Target, a protein adenylyltransferase: MYVIETLRRHGKEIRERFSVRRMGVFGSYARGDQREGSDVDILVEFDKPTFDNFMDLSIYLKDLLGKEVDLVTPNSLSPYIRPMVEKEVVWCG

Starting antibody Fv (chains numbered sequentially; H: marks heavy, L: light, and target residues have no prefix): VH: QVQLVQSGAEVKKPGASVKVSCKASGYIPVDARIHWVRQAPGQGLEWMGRIYLLLGFTKYAPRLQDRVTMTRDTSTSTVYMELSSLRSEDTAVYYCARRDGKGNMYWGQGTTVTVSS VL: DVVMTQSPLSLPVTLGQPASISCKSSQSLLYFDGYTLLNWFQQRPGQSPRRLIYEASKRSSGVPDRFSGSGSGTDFTLKISRVEAEDVGVYYCMQATMGSWTFGQGTRLEIK

Co-folded model of the target and the binder:
Amino acid sequence: MYVIETLRRHGKEIRERFSVRRMGVFGSYARGDQREGSDVDILVEFDKPTFDNFMDLSIYLKDLLGKEVDLVTPNSLSPYIRPMVEKEVVWCG
Amino acid sequence: QVQLVQSGAEVKKPGASVKVSCKASGYIPVDARIHWVRQAPGQGLEWMGRIYLLLGFTKYAPRLQDRVTMTRDTSTSTVYMELSSLRSEDTAVYYCARRDGKGNMYWGQGTTVTVSS
Amino acid sequence: DVVMTQSPLSLPVTLGQPASISCKSSQSLLYFDGYTLLNWFQQRPGQSPRRLIYEASKRSSGVPDRFSGSGSGTDFTLKISRVEAEDVGVYYCMQATMGSWTFGQGTRLEIK
């Protein structure tokens, strides 16, 4: 089952429940070399960034995907690292 | 072609801290993760935790989370593992390790830390 | 909370004979997407560990075909079809599910 396809199928629920503006996958699952990795790296932009939305989304995604998830926001990335993530991110909606 | 080079051996007294470095060379993707594993004399391998080299996110083994801190310096592609409140049972060889997407795993050469009273 | 249990812990073998090492996990390692994140490592005396097998059955680059991995779910096996002198060392299974690593206790392989 493809991670990106699964996230796209649940996009409406994710946006509505967690106030997500958009969400994408980066790292090994974005590059397609994930057979060595177990963690899914996810970049999320919130309309309303709260601690509860961040934590509740992390729990939801871990359950939905059956995998460890590393959830980041653009503001948590240094100016040096942010372009590297944004260059490879595959947006899921 | 990824290589991991660790800092040299350390001798410490109980109650001190030790900080071991691990410098990565070669291709470093944004999600590169460096794991730390230790091995006491005559014992098996124990996972201590991992850190993203560029992103800085950490995850620690629950048994060590009170005493272990991992940091990194992206400008030198170096990660650090610091273990505080050392005891004699912390005497071990400390390894950093990374895997690539092609089934290879790279280990540092190991850093011997000796804690003696 | 995954516990990895290896057997035997000590394995004396005659050169040229097969060897088999068992690893059991306390929880299924079968992922939802079909991957099994079970690894086998070899550690020769005085050296860093070296990965032999990943995803339960796939050999890492440069590993001879006399090494094979099998199993699924909770029960895994590493086999060496013909033991050579260079195979002396300790063998560990390791699970990588849920973002952390757990090693088995190790199996010391020695030549009789």
């Amino acid at each position: 089952m493809y991670v990106i396809e699964t996230l796209r199928r649940h996009g409406k629920e994710i946006r509505e429940r967690f106030s997500v503006r958009r969400m994408g996958v980066f790292g090994s699952y974005a590059r397609g070399d994930q057979r060595e990795g177990s963690d899914v790296d996810i970049l999320v932009e919130f309309d309303k960034p709260t601690f509860d939305n961040f934590m509740d989304l992390s729990i939801y995604l871990k359950d939905l995907l059956g995998k460890e998830v590393d959830l980041v926001t653009p503001n948590s990335l240094s100016p040096y690292i942010r372009p590297m993530v944004e260059k490879e991110v595959v947006w899921c909606g | 072609q990824v290589q991991l080079v660790q800092s040299g051996a350390e001798v410490k007294k109980p109650g001190a801290s030790v900080k071991v470095s691990c410098k990565a060379s070669g291709y470093i993707p944004v999600d590169a993760r460096i794991h730390w594993v230790r091995q006491a004399p005559g014992q098996g391998l124990e996972w201590m935790g991992r850190i993203y080299l560029l992103l800085g996110f950490t995850k620690y083994a629950p048994r060590l989370q009170d005493r272990v801190t991992m940091t990194r310096d992206t400008s030198t592609s170096t990660v650090y593992m610091e273990l505080s409140s050392l005891r004699s049972e912390d005497t071990a060889v400390y390894y950093c390790a990374r895997r690539d997407g092609k089934g290879n795993m790279y280990w540092g050469q190991g850093t011997t830390v000796t804690v003696s009273s | 909370d995954v516990v990895m249990t290896q057997s035997p812990l000590s394995l004396p073998v005659t050169l040229g004979q097969p060897a088999s090492i068992s690893c059991k996990s306390s929880q299924s390692l079968l992922y939802f997407d079909g991957y099994t994140l079970l690894n086998w490592f070899q550690q020769r005396p005085g050296q860093s560990p070296r990965r032999l097998i990943y995803e339960a059955s796939k050999r890492s680059s440069g590993v001879p075909d006399r090494f094979s991995g099998s199993g699924s779910g909770t029960d895994f096996t590493l086999k060496i079809s013909r033991v050579e002198a260079e195979d002396v060392g300790v063998y560990y299974c390791m699970q990588a599910t849920m973002g952390s690593w757990t090693f088995g206790q190790g199996t010391r392989l020695e030549i009789k």

All structures and binding outcomes here are computed, and none has been measured.

## Mutant 1: H:G103Y and L:Y54F

H:G103 in CDR-H3 hydrogen-bonds to E36 through its backbone, and the framework residue L:Y54 grazes the same glutamate. What happens when they become tyrosine and phenylalanine, respectively?

Result: Predicted binding is reduced, and the starting Fv remains the working design. No reliable pose emerges, so the contacts cannot say which edit is responsible.

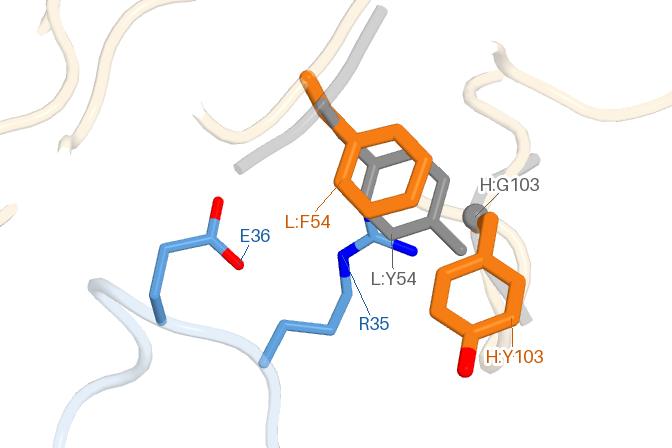
H:G103Y and L:Y54F beside R35 and E36, with old side chains gray, new ones orange and target residues blue. The close-ups each come from a single predicted structure, whose polar contacts are dashed; a bond that most other predictions lack is treated as absent in the text.

## Mutant 2: L:Y31N

The ring of L:Y31 in CDR-L1 rests against K67. How does a smaller, polar asparagine compare?

Result: The edit is predicted to strengthen binding and enters the working design. L:N31 hardly reaches K67, but L:F32 now touches V3, and L:D33 packs against and hydrogen-bonds to Y29. Removing the ring may let its neighbors settle closer to the target.

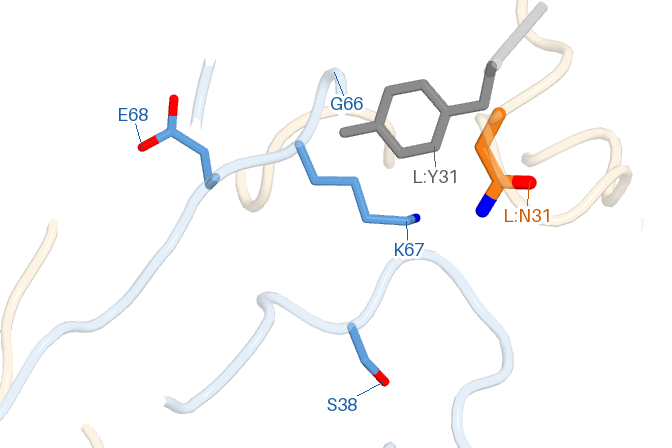
L:Y31N with target residues S38, G66, K67 and E68.

## Mutant 3: L:L37K

L:L37 in CDR-L1 lies against E36 and G37 in a target loop. Does lysine suit a spot beside glutamate?

Result: L:L37K is computed to be unfavorable and is dropped. The lysine touches only G37 and forms no salt bridge with E36. H:K59 loses its salt bridge to E68, and L:F32 leaves V3 and K67, suggesting a wider disturbance of the fit.

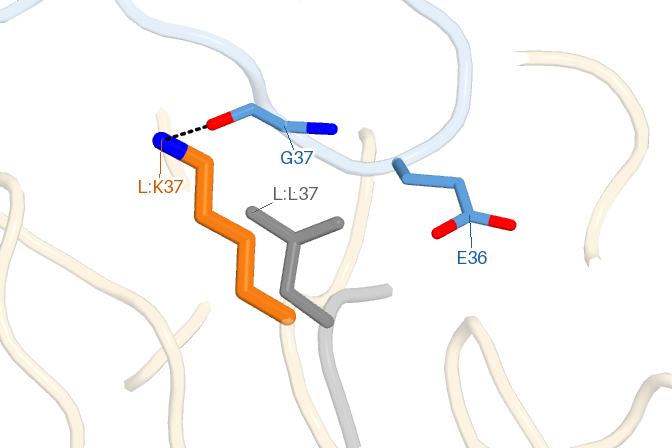
L:L37K next to target residues E36 and G37.

## Mutant 4: H:G101W

H:G101 in CDR-H3 only brushes R35. What does a large tryptophan do here?

Result: Predicted binding is reduced, so glycine stays. The indole merely skims the target's D33 and R35, although H:R99 gains a salt bridge to E36. Its bulk probably earns too little packing on this charged surface.

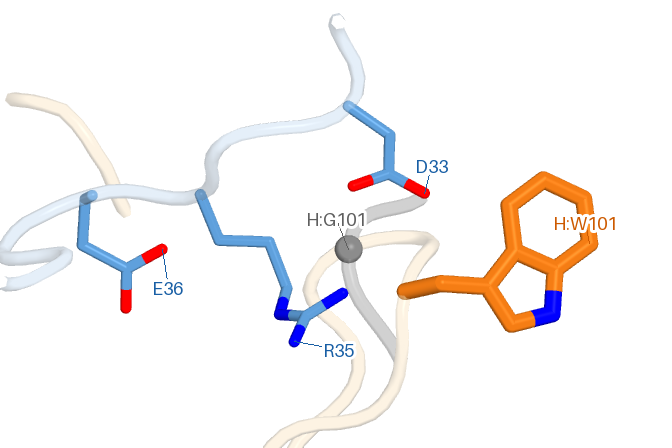
H:G101W near target residues D33, R35 and E36.

## Mutant 5: H:R33H

H:R33 in CDR-H1 makes only glancing contact with S38 and D41. Can histidine take its place?

Result: The edit is predicted to be strongly deleterious and is discarded. The complex cannot be modelled with confidence, leaving the cause uncertain. Arginine's positive charge may matter near this acidic patch even without close contact.

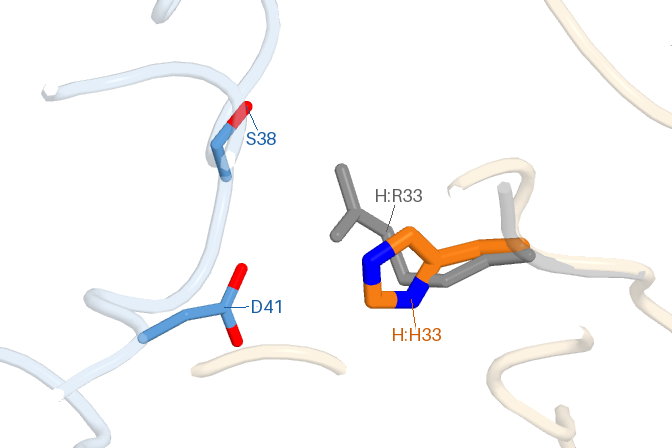
H:R33H laid onto the earlier design's pose, with S38 and D41.

## Mutant 6: H:R99T and L:F32W

H:R99 in CDR-H3 packs against E36 and hydrogen-bonds to its backbone, while L:F32 in CDR-L1 touches Y2, V3, L65 and K67. How do threonine and tryptophan fare in their places?

Result: Predicted binding is essentially unchanged, and neither edit is kept. H:T99 retains the packing without the hydrogen bond, and L:W32 trades L65 for M1. Elsewhere, H:R33 gains packing with S38, while H:R50 and H:Y52 lose some aspartate contacts. Gains and losses may cancel.

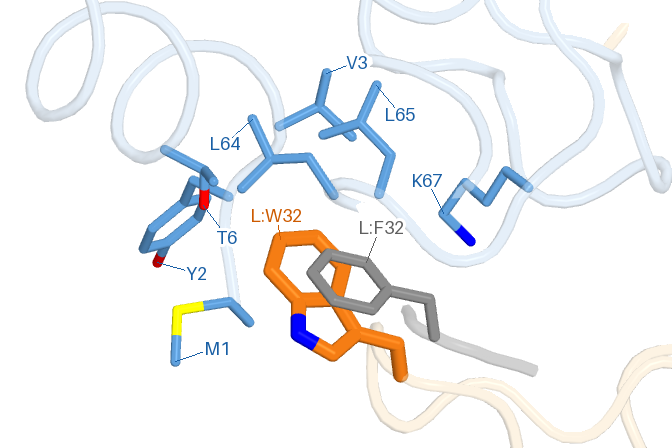
L:F32W among M1, Y2, V3, L65 and K67.

## Mutant 7: H:R50Y and L:M98K

H:R50 in CDR-H2 forms salt bridges with D39 and D70, and L:M98 in CDR-L3 lies along G66, K67 and E68. What follows from making the first tyrosine and the second lysine?

Result: The pair is predicted to weaken binding greatly and is set aside. There is no dependable pose to inspect. Lost salt bridges or repulsion between the new lysine and K67 could each contribute.

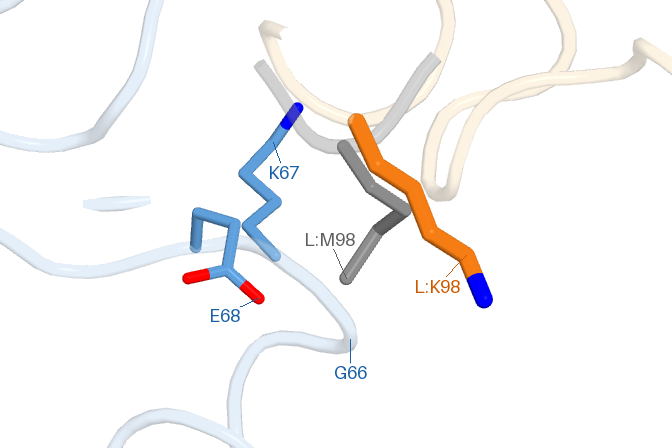
L:M98K laid onto the earlier design's pose, with G66, K67 and E68.

## Mutant 8: L:Y35V

L:Y35 in CDR-L1 leans on R35. What if it shrinks to valine?

Result: The edit is predicted to be neutral and is not adopted. Valine has no lasting target contact, and packing of L:F32 with V3 and L:D33 with Y29 is lost. A new salt bridge from H:R99 to E36 may compensate, or the ring may contribute little.

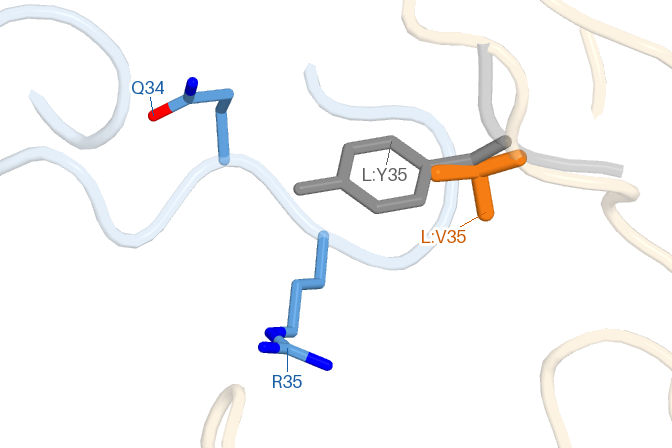
L:Y35V beside target residues Q34 and R35.

## Mutant 9: H:G101D and L:F32N

H:G101 sits at the edge of R35, while L:F32 nestles among Y2, V3, L65 and K67. What is the effect of aspartate at the first site and asparagine at the second?

Result: Predicted binding is improved, and both edits join the working design. L:N32 hydrogen-bonds to K67 and the backbone of L65. H:D101 finds no steady partner, and H:R99 loses its hydrogen bond to the E36 backbone. The asparagine's bonds are a plausible explanation, but neither edit is tested alone.

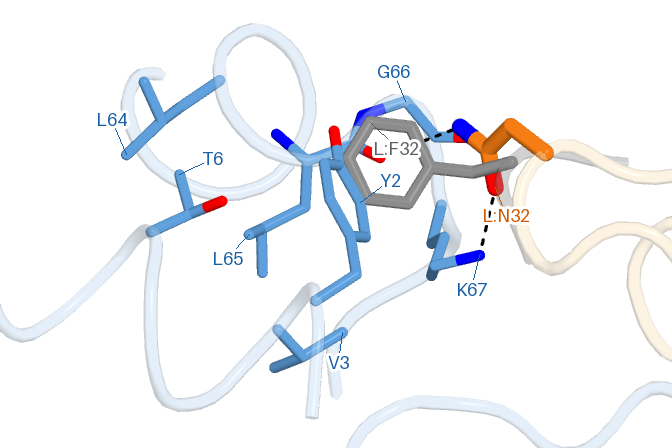
L:F32N with Y2, V3, L65, G66 and K67.

## Mutant 10: H:Y52K

H:Y52 in CDR-H2 hydrogen-bonds to the strand residues D41 and D70 and packs against D70. How does lysine compare with the aromatic ring?

Result: H:Y52K is computed to be highly favorable and is carried forward. The lysine lies against D39 and forms salt bridges with D39, D41 and D70. H:R99 also gains a salt bridge to E36, while L:M98 leaves E68. A flexible, positive side chain likely complements these clustered carboxylates better than a neutral hydroxyl does.

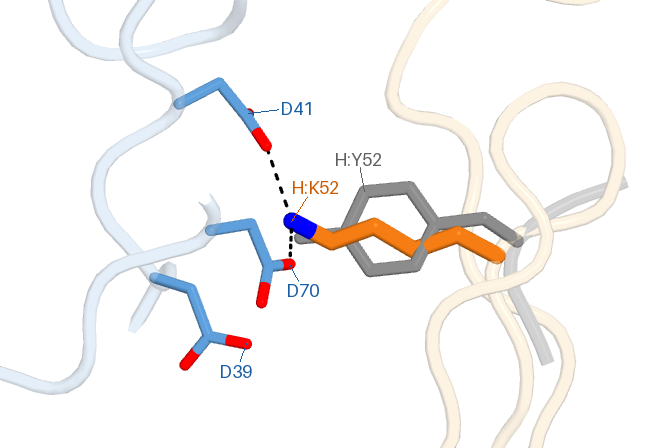
H:Y52K with target residues D39, D41 and D70.

## Mutant 11: H:D31W

H:D31 in CDR-H1 touches G27, hydrogen-bonds to the S28 backbone and forms a salt bridge with R31, but sits near the like charge of D41. Is uncharged tryptophan a useful trade?

Result: Predicted binding is sharply reduced, so aspartate stays. Tryptophan packs against G27, R31 and E88 without either polar bond. Nearby contacts rearrange, with H:V30 leaving F26 and H:L54 switching from M84 to F26. The aspartate's bonds apparently outweigh any repulsion from D41.

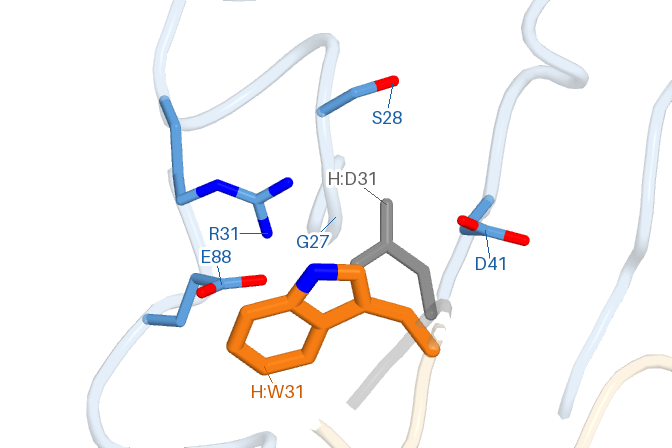
H:D31W amid G27, S28, R31, D41 and E88.

## Mutant 12: H:R99Y

In the working design, H:R99 both packs against E36 and forms a salt bridge with it. What changes with tyrosine?

Result: Predicted binding is about the same, and arginine is retained. Tyrosine preserves the packing but not the salt bridge, which suggests that charge is dispensable here.

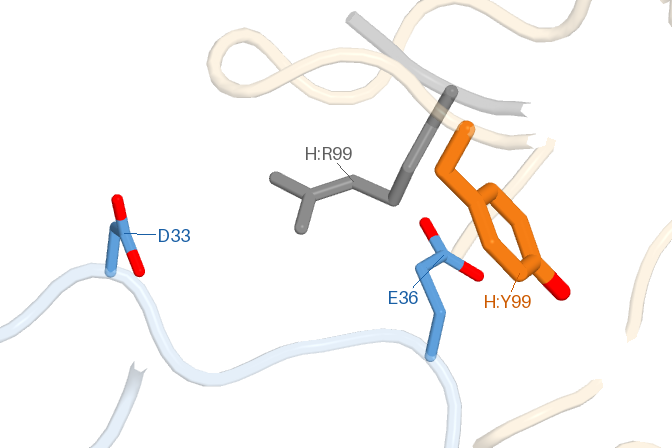
H:R99Y near target residues D33 and E36.

## Mutant 13: H:K52N and L:D33E

H:K52 pairs with D39, D41 and D70. L:D33 in CDR-L1 hydrogen-bonds to and packs against Y29, and forms a salt bridge with K67. How do asparagine and glutamate, respectively, perform?

Result: Together they are predicted to be highly deleterious, and both are rejected. H:N52 offers only a hydrogen bond to D70, although H:R33 picks up salt bridges to D39 and D41. L:E33 keeps the aspartate's contacts, but L:N32 loses its bond to K67, and L:Y35 and L:E55 lose contacts with R35. Removing the lysine's charge is the likelier cause, though the edits are not separated.

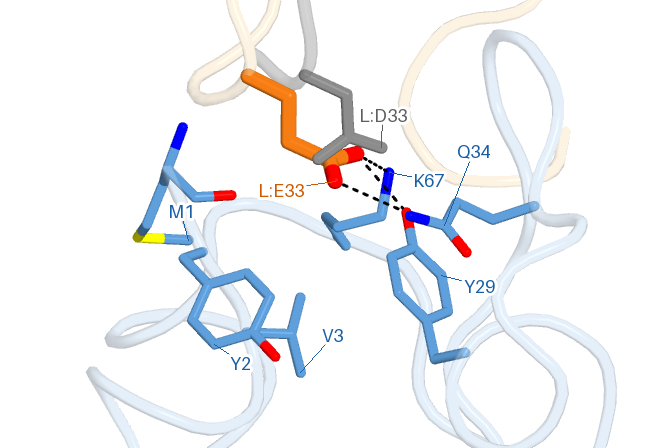
L:D33E with M1, Y2, V3, Y29, Q34 and K67.

## Mutant 14: H:F57Y

H:F57 in CDR-H2 rests on D70 and V72 in a target strand. Does adding a hydroxyl matter?

Result: The edit is predicted to weaken binding, so phenylalanine remains. Tyrosine touches the same residues, and H:R50 gains a salt bridge to D70, so the contacts do not explain the decline.

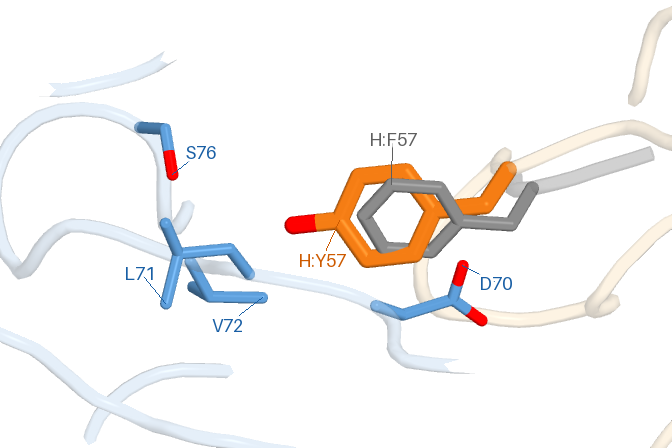
H:F57Y beside D70, L71, V72 and S76.

## Mutant 15: H:F57L and L:Y35L

H:F57 covers D70 and V72, and L:Y35 lies against R35. What happens when both rings become leucine?

Result: The combination is computed to be unfavorable and is not kept. H:L57 retains D70 but loses V72, while L:L35 leaves R35 and just grazes E36. Since L:Y35V is predicted to be neutral in an earlier background, suspicion falls on H:F57L, without proof.

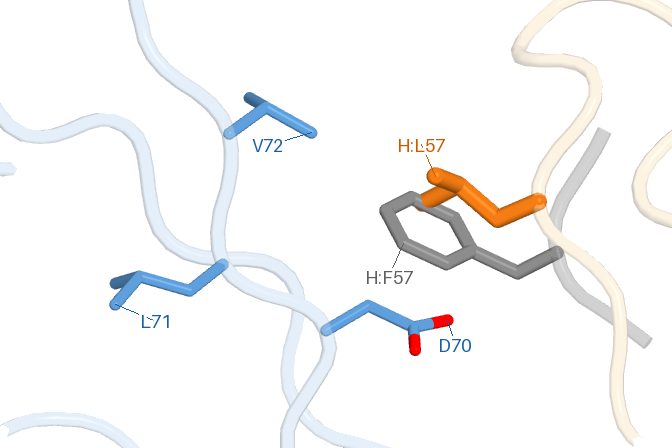
H:F57L with D70, L71 and V72.

## Mutant 16: L:Y35F

L:Y35 meets R35 through packing. What comes of removing its hydroxyl?

Result: Predicted binding is effectively unchanged, and the working design keeps tyrosine. Phenylalanine also rests on R35, so the hydroxyl seems to add little.

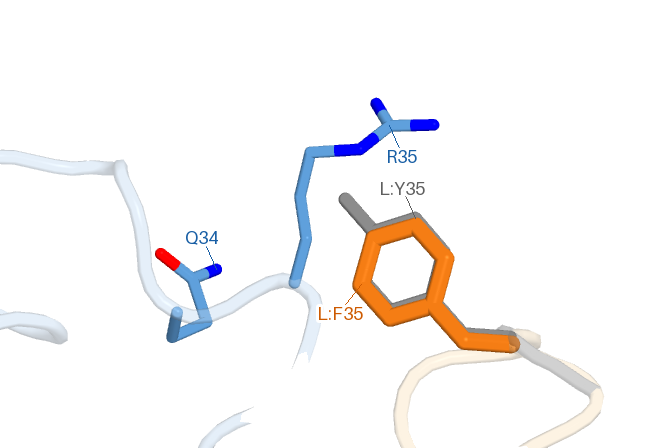
L:Y35F next to Q34 and R35.

## What the predictions favor

The best design overall carries L:Y31N, L:F32N, H:Y52K and H:G101D. Its predicted binding is greatly improved over the start, and its interface is modelled with confidence.

Its sequence: VH: QVQLVQSGAEVKKPGASVKVSCKASGYIPVDARIHWVRQAPGQGLEWMGRIKLLLGFTKYAPRLQDRVTMTRDTSTSTVYMELSSLRSEDTAVYYCARRDDKGNMYWGQGTTVTVSS VL: DVVMTQSPLSLPVTLGQPASISCKSSQSLLNNDGYTLLNWFQQRPGQSPRRLIYEASKRSSGVPDRFSGSGSGTDFTLKISRVEAEDVGVYYCMQATMGSWTFGQGTRLEIK

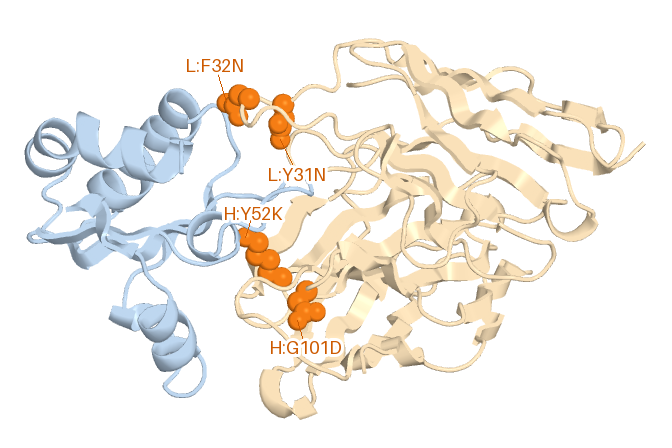
The final complex, with the target pale blue, the binder pale orange and side chains that differ from the start as orange spheres.

Above all, the predictions favor positive charge facing D39, D41 and D70, with lysine at H:52 and arginines retained at H:33 and H:50. They also favor aspartate at H:31 for S28 and R31, and phenylalanine at H:57 against V72. H:V30, H:L54 and H:L55 cover the hydrophobic F26, I81 and M84, though alternatives there are untested.

In the light chain, the predictions favor small polar residues near K67, with asparagine at L:31 and probably at L:32, beside the acidic L:D33. Leucine is preferred to lysine at L:37, while L:35 and H:99 tolerate some variety.

The changes to avoid are removing positive charge near the aspartate cluster, placing tryptophan at H:31 or H:101, and adding a charge merely because an opposite one lies nearby.